The target is a YkgJ family cysteine cluster protein from a Leptospiraceae bacterium.

Target sequence: MPSEEDPKLFERTTVKGLRAVLSPRKSFDFSCTACGKCCRGPGSVYFTPDDLKAVEEHLGLDAAGKADLRGRLIQAEENGYYVHRAGGACRLLGSDNRCTVYPVRPLQCRTYPFWPSSFVSRTDLEALAEECPGTLKGKGRRYSLLSTARRVNKTRRQFLEAQKEPDEHFMI

Starting nanobody binder: QVQLQESGGGLVQPGGSLRLSCAASGTVSRFFGMGWYRQAPGKERELVASIKSDGSTEYAESVEGRFTISRDNVKNTLYLQMNSLKPEDTAMYYCRDNFWGSWGQGTQVTVSS

All structures and outcomes here are computed predictions, untested by experiment.

With F32L introduced, the predicted affinity of the binder for the target falls steeply. In the starting design, F32 of CDR1 rests against target Q108, W115 and F159, whereas the leucine variant has no reliable bound position. The broad ring appears to be needed in this setting, and F32 stays.

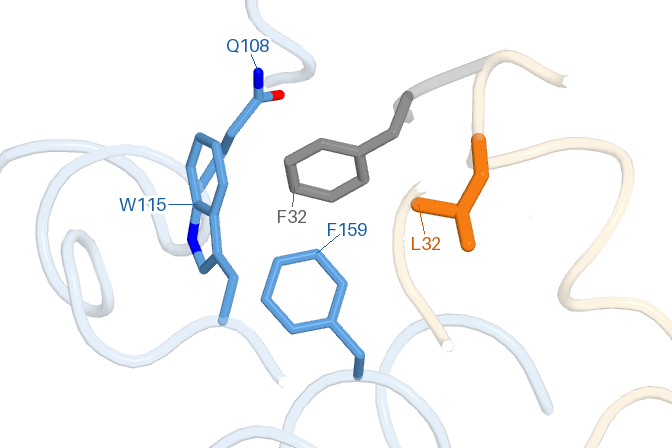
F32L overlaid on the earlier pose, with the old side chain gray, the new one orange, and target Q108, W115 and F159 blue. Only one of the repeated predictions is pictured each time, with dashes for its possible hydrogen bonds; the discussion ignores those that don't recur across predictions.

With F31T in place, predicted binding rises. Binder F31 lies against target Y46, F159 and Q163, and threonine keeps only Y46. The binder shifts, however, bringing its CDR2 residue K52 against target P42, while its D54 meets target H84 and hydrogen-bonds to the backbone of G43. The smaller side chain probably lets CDR2 settle closer. This variant becomes the working design.

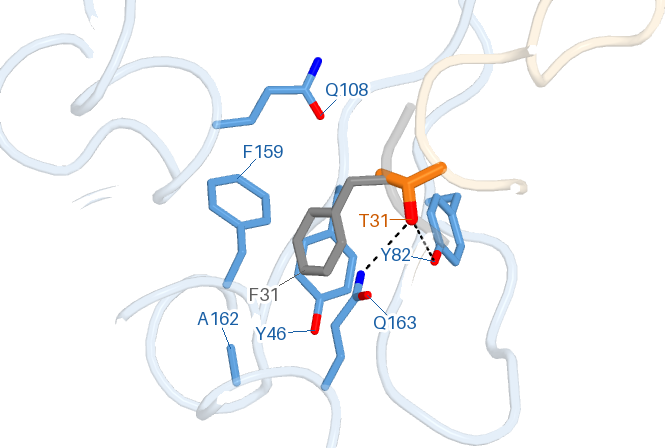
F31T beside target Y46, F159 and Q163.

The T27A+F32S+S53A+F99I variant's predicted affinity for the target decreases greatly, and no dependable complex emerges. In the working design, T27 touches target L160, F32 meets target Q108, W115 and F159, and S53 hydrogen-bonds to target S44. F99 of CDR3 nestles among target W115, P116, T155 and F159. Removing two rings from this largely nonpolar patch is a plausible cause, though no single change can be blamed. None is kept.

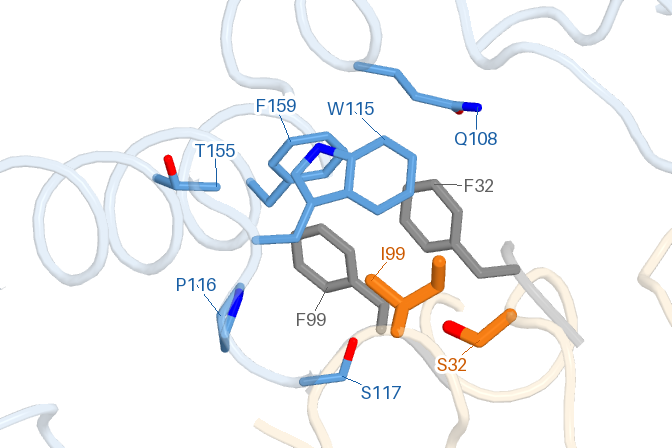
F99I and F32S overlaid on the earlier pose, near target Q108, W115, P116, T155 and F159.

With V28T introduced, the binder's computed affinity drops sharply. V28 in CDR1 only grazes target Q163, so its contacts do not explain why the variant cannot be placed with confidence. Valine may support the loop's shape in a way that the more polar threonine cannot, and it is retained.

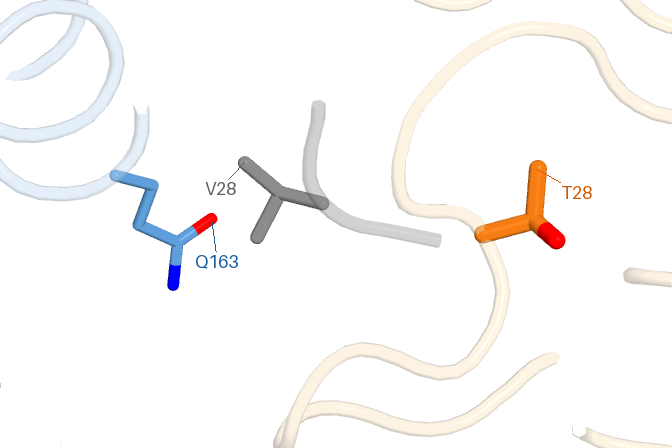
V28T overlaid on the earlier pose, near target Q163.

With T27V in place, predicted binding stays about level. This CDR1 position trades target L160 for Q163, and binder D54 loses its contact with target H84. The threonine hydroxyl seems dispensable, but valine brings no clear gain, so the working design keeps T27.

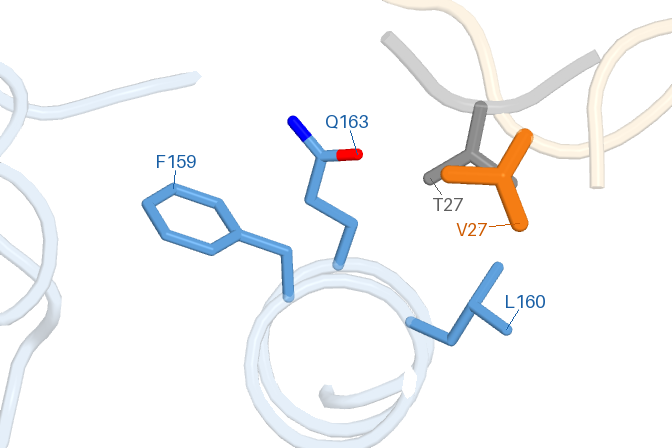
T27V beside target F159, L160 and Q163.

The V28T+S53I+R96L+S102T variant's modelled affinity decreases greatly, with no credible bound arrangement. Isoleucine cannot reproduce the hydrogen bond from binder S53 to target S44, nor leucine the salt bridge from R96 in CDR3 to target D124. Binder S102, also in CDR3, only brushes target E11 beforehand. The lost polar pairs may matter, but V28T is very damaging alone, so their cost is unknown. The variant is set aside.

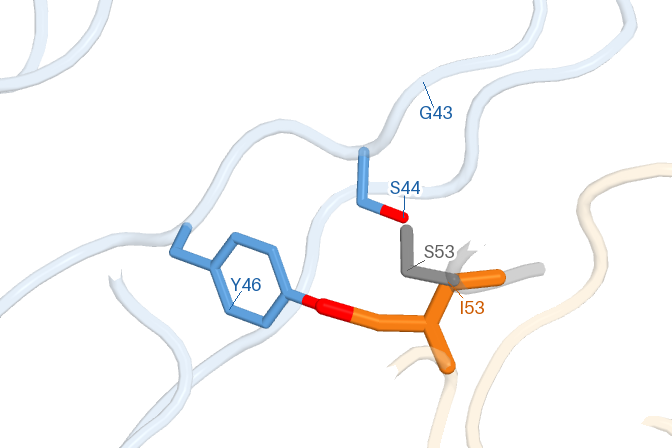
S53I beside target G43, S44 and Y46.

With D54Y introduced, the predicted affinity of the binder falls steeply. D54 in CDR2 touches target G43 and H84 and hydrogen-bonds to the G43 backbone, while tyrosine retains only H84. A compact carboxylate probably suits this approach to the main chain better than a long aromatic group. D54 stays.

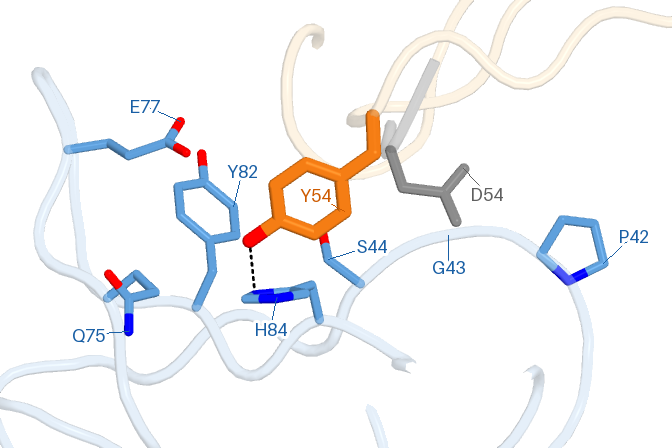
D54Y among target P42, G43, S44 and H84.

With V28N in place, predicted binding drops sharply. The faint contact of binder V28 with target Q163 again gives way to an uncertain placement. Two polar replacements have now fared badly, suggesting that CDR1 depends on a nonpolar side chain here, and valine remains.

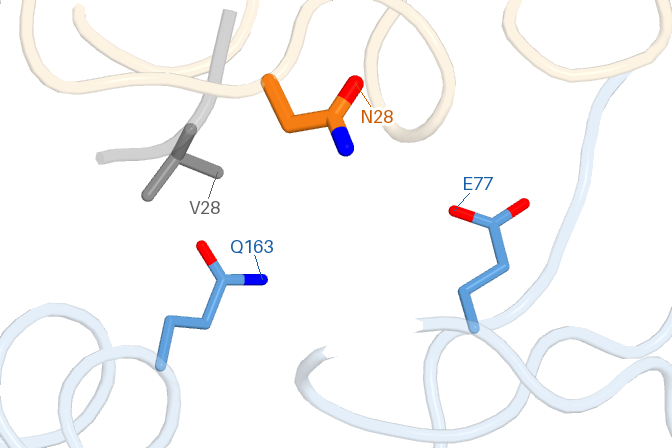
V28N overlaid on the earlier pose, near target E77 and Q163.

The R30Y+T31A+F32L+S53H variant's predicted affinity for the target increases. In CDR1, position 30 gives up a salt bridge with target E77 for glancing contacts with N79 and Y82. Binder A31 keeps target Y46 and adds Y82, while binder L32 holds target Q108 and W115 but loses F159. In CDR2, H53 lies against target S44, Y82 and H84 and hydrogen-bonds to E77, replacing serine's bond to S44.

Histidine may compensate for the lost salt bridge, although the individual contributions cannot be separated. F32L, so costly alone in the starting design, is tolerated among these different neighbours. All four changes enter the working design.

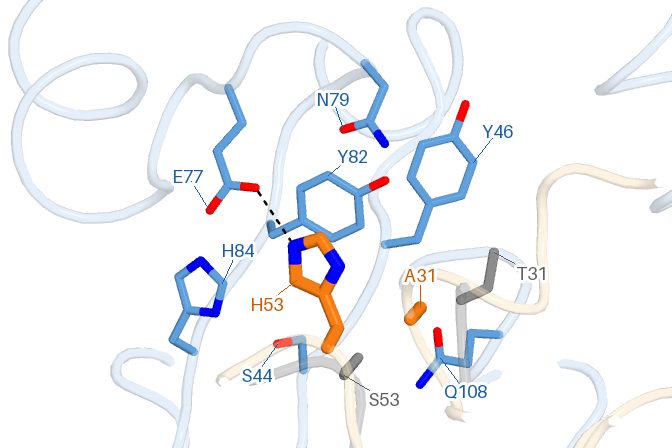
T31A and S53H among target S44, Y46, E77, Y82 and H84.

With Y30F introduced, the binder's computed affinity rises. Where tyrosine only skims target N79 and Y82, phenylalanine settles against Y46 and Q163, and its backbone hydrogen-bonds to Q163. Shedding the hydroxyl probably makes the ring easier to bury. As the binder shifts, its Q1 gains target L160, while its A31, L32 and H53 lose target Y46, Q108 and S44, respectively. Y30F is carried forward.

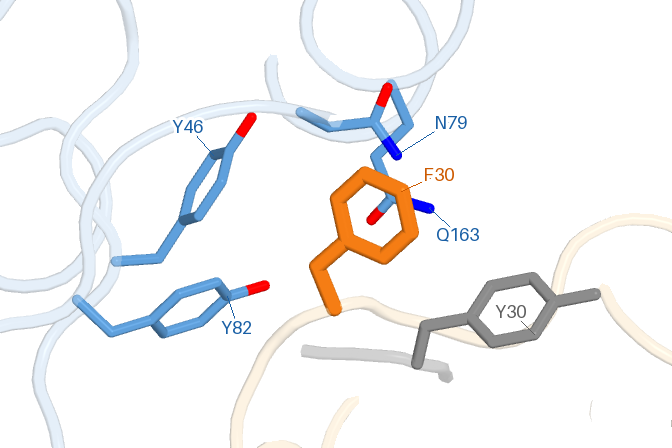
Y30F with the old binder overlaid on the new pose, near target Y46, N79, Y82 and Q163.

With S102K in place, predicted binding falls steeply. Binder S102 now hydrogen-bonds to target E11, and the lysine variant finds no reliable fit. Although its charge complements glutamate, lysine may be too long for a site that serine already reaches. Serine is kept.

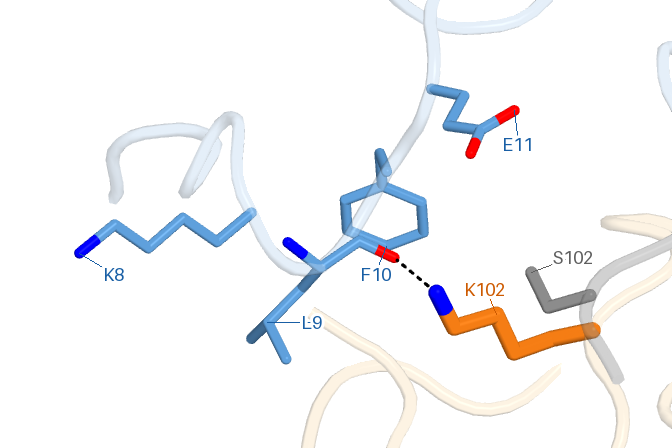
S102K beside target K8, L9, F10 and E11.

The S102Q variant's modelled affinity decreases. Glutamine can form hydrogen bonds, yet it loses the one to target E11 and makes no lasting target contact. Together with lysine, it suggests that short reach matters here as well as polarity. The working design is unchanged.

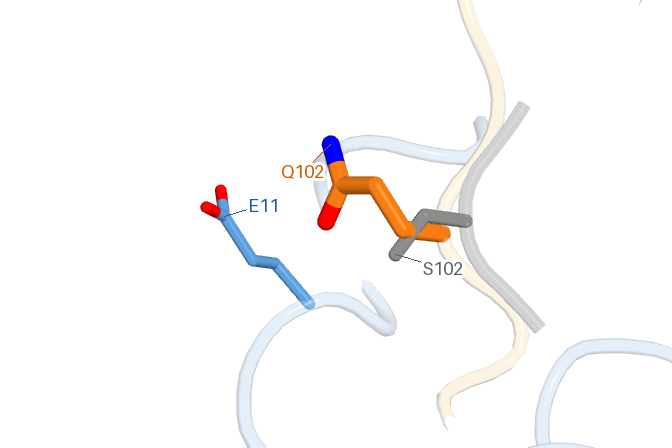
S102Q beside target E11.

With G26K introduced, the predicted affinity of the binder drops sharply. This CDR1 position exchanges a marginal contact with target F10 for one with Q163, and the binder moves. Its W100 gains target P116, but its Q1 loses both target L160 and a hydrogen bond to the E11 backbone. The backbone bond from binder V28 to target Q163 also goes. Glycine may permit a loop shape that supports these contacts, and it stays.

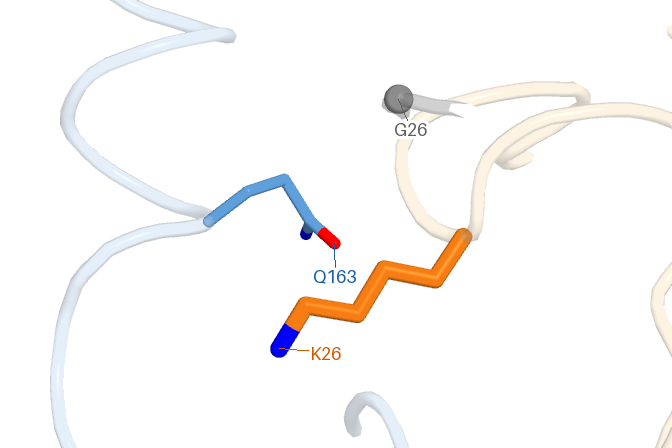
G26K with the old binder overlaid on the new pose, near target Q163.

With G101L in place, computed binding weakens greatly. G101 in CDR3 lightly touches target S117 and V120, and leucine leaves the complex uncertain. Added bulk could crowd that helix or distort the adjacent binder backbone, where N98 and F99 hydrogen-bond to target S117. Glycine is retained.

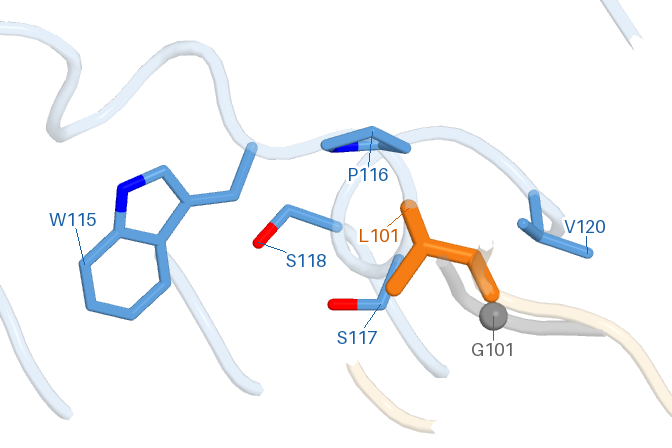
G101L overlaid on the earlier pose, near target P116, S117 and V120.

The S29H variant's predicted affinity for the target decreases greatly. S29 in CDR1 only grazes target Q163, whereas histidine reaches F159. The binder shifts, however, so that its Q1 loses target L160 and the bond to the E11 backbone, and its F30 loses the backbone bond to target Q163. The new contacts, including binder D54 against target G43, apparently cannot repay these losses. S29 stays.

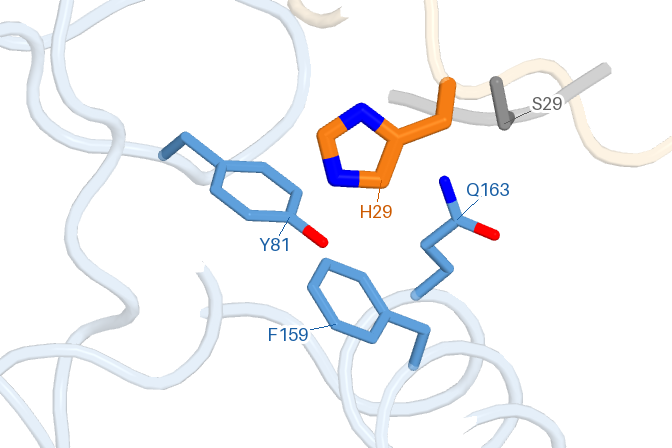
S29H beside target Y81, F159 and Q163.

The best design overall carries R30F+F31A+F32L+S53H relative to the start and is predicted to bind far better, in a confidently modelled complex.

Final sequence: QVQLQESGGGLVQPGGSLRLSCAASGTVSFALGMGWYRQAPGKERELVASIKHDGSTEYAESVEGRFTISRDNVKNTLYLQMNSLKPEDTAMYYCRDNFWGSWGQGTQVTVSS

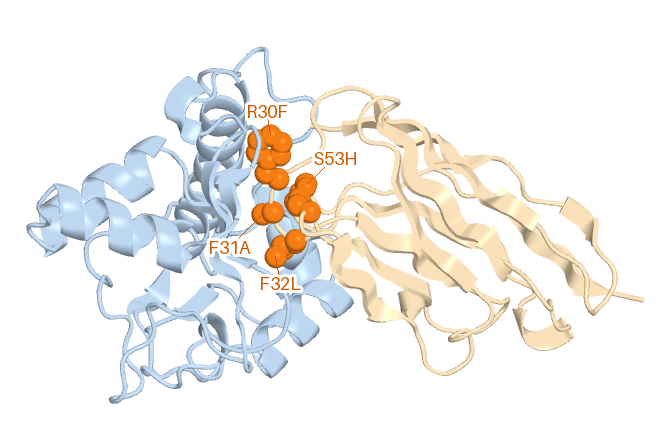
The whole final complex, with the target pale blue, the binder pale orange, and side chains that differ from the start as orange spheres.

The predictions favor a binder that covers the target's nonpolar surface with aromatic side chains and secures them with polar contacts. In CDR3, F99 lies against target W115, P116, T155 and F159, and W100 against target R156, F159 and L160. The backbone of binder N98 and F99 bonds to target S117, and binder R96 pairs with target D124. These contacts are present in both the starting and final designs, though none is tested alone. Binder Q1 and a short hydrogen-bonding residue at 102 hold the target loop around E11.

In CDR1, the predictions favor phenylalanine at 30 against target Y46 and Q163, a small residue at 31, valine at 28, and threonine or valine at 27. Leucine at 32, against target W115, is supported only alongside its accompanying changes, as is histidine at 53 in CDR2. They disfavor added bulk at binder positions 26, 29, 54, 101 and 102, and polar replacements at 28. A residue that scarcely touches this target is often a poor place to add a larger side chain.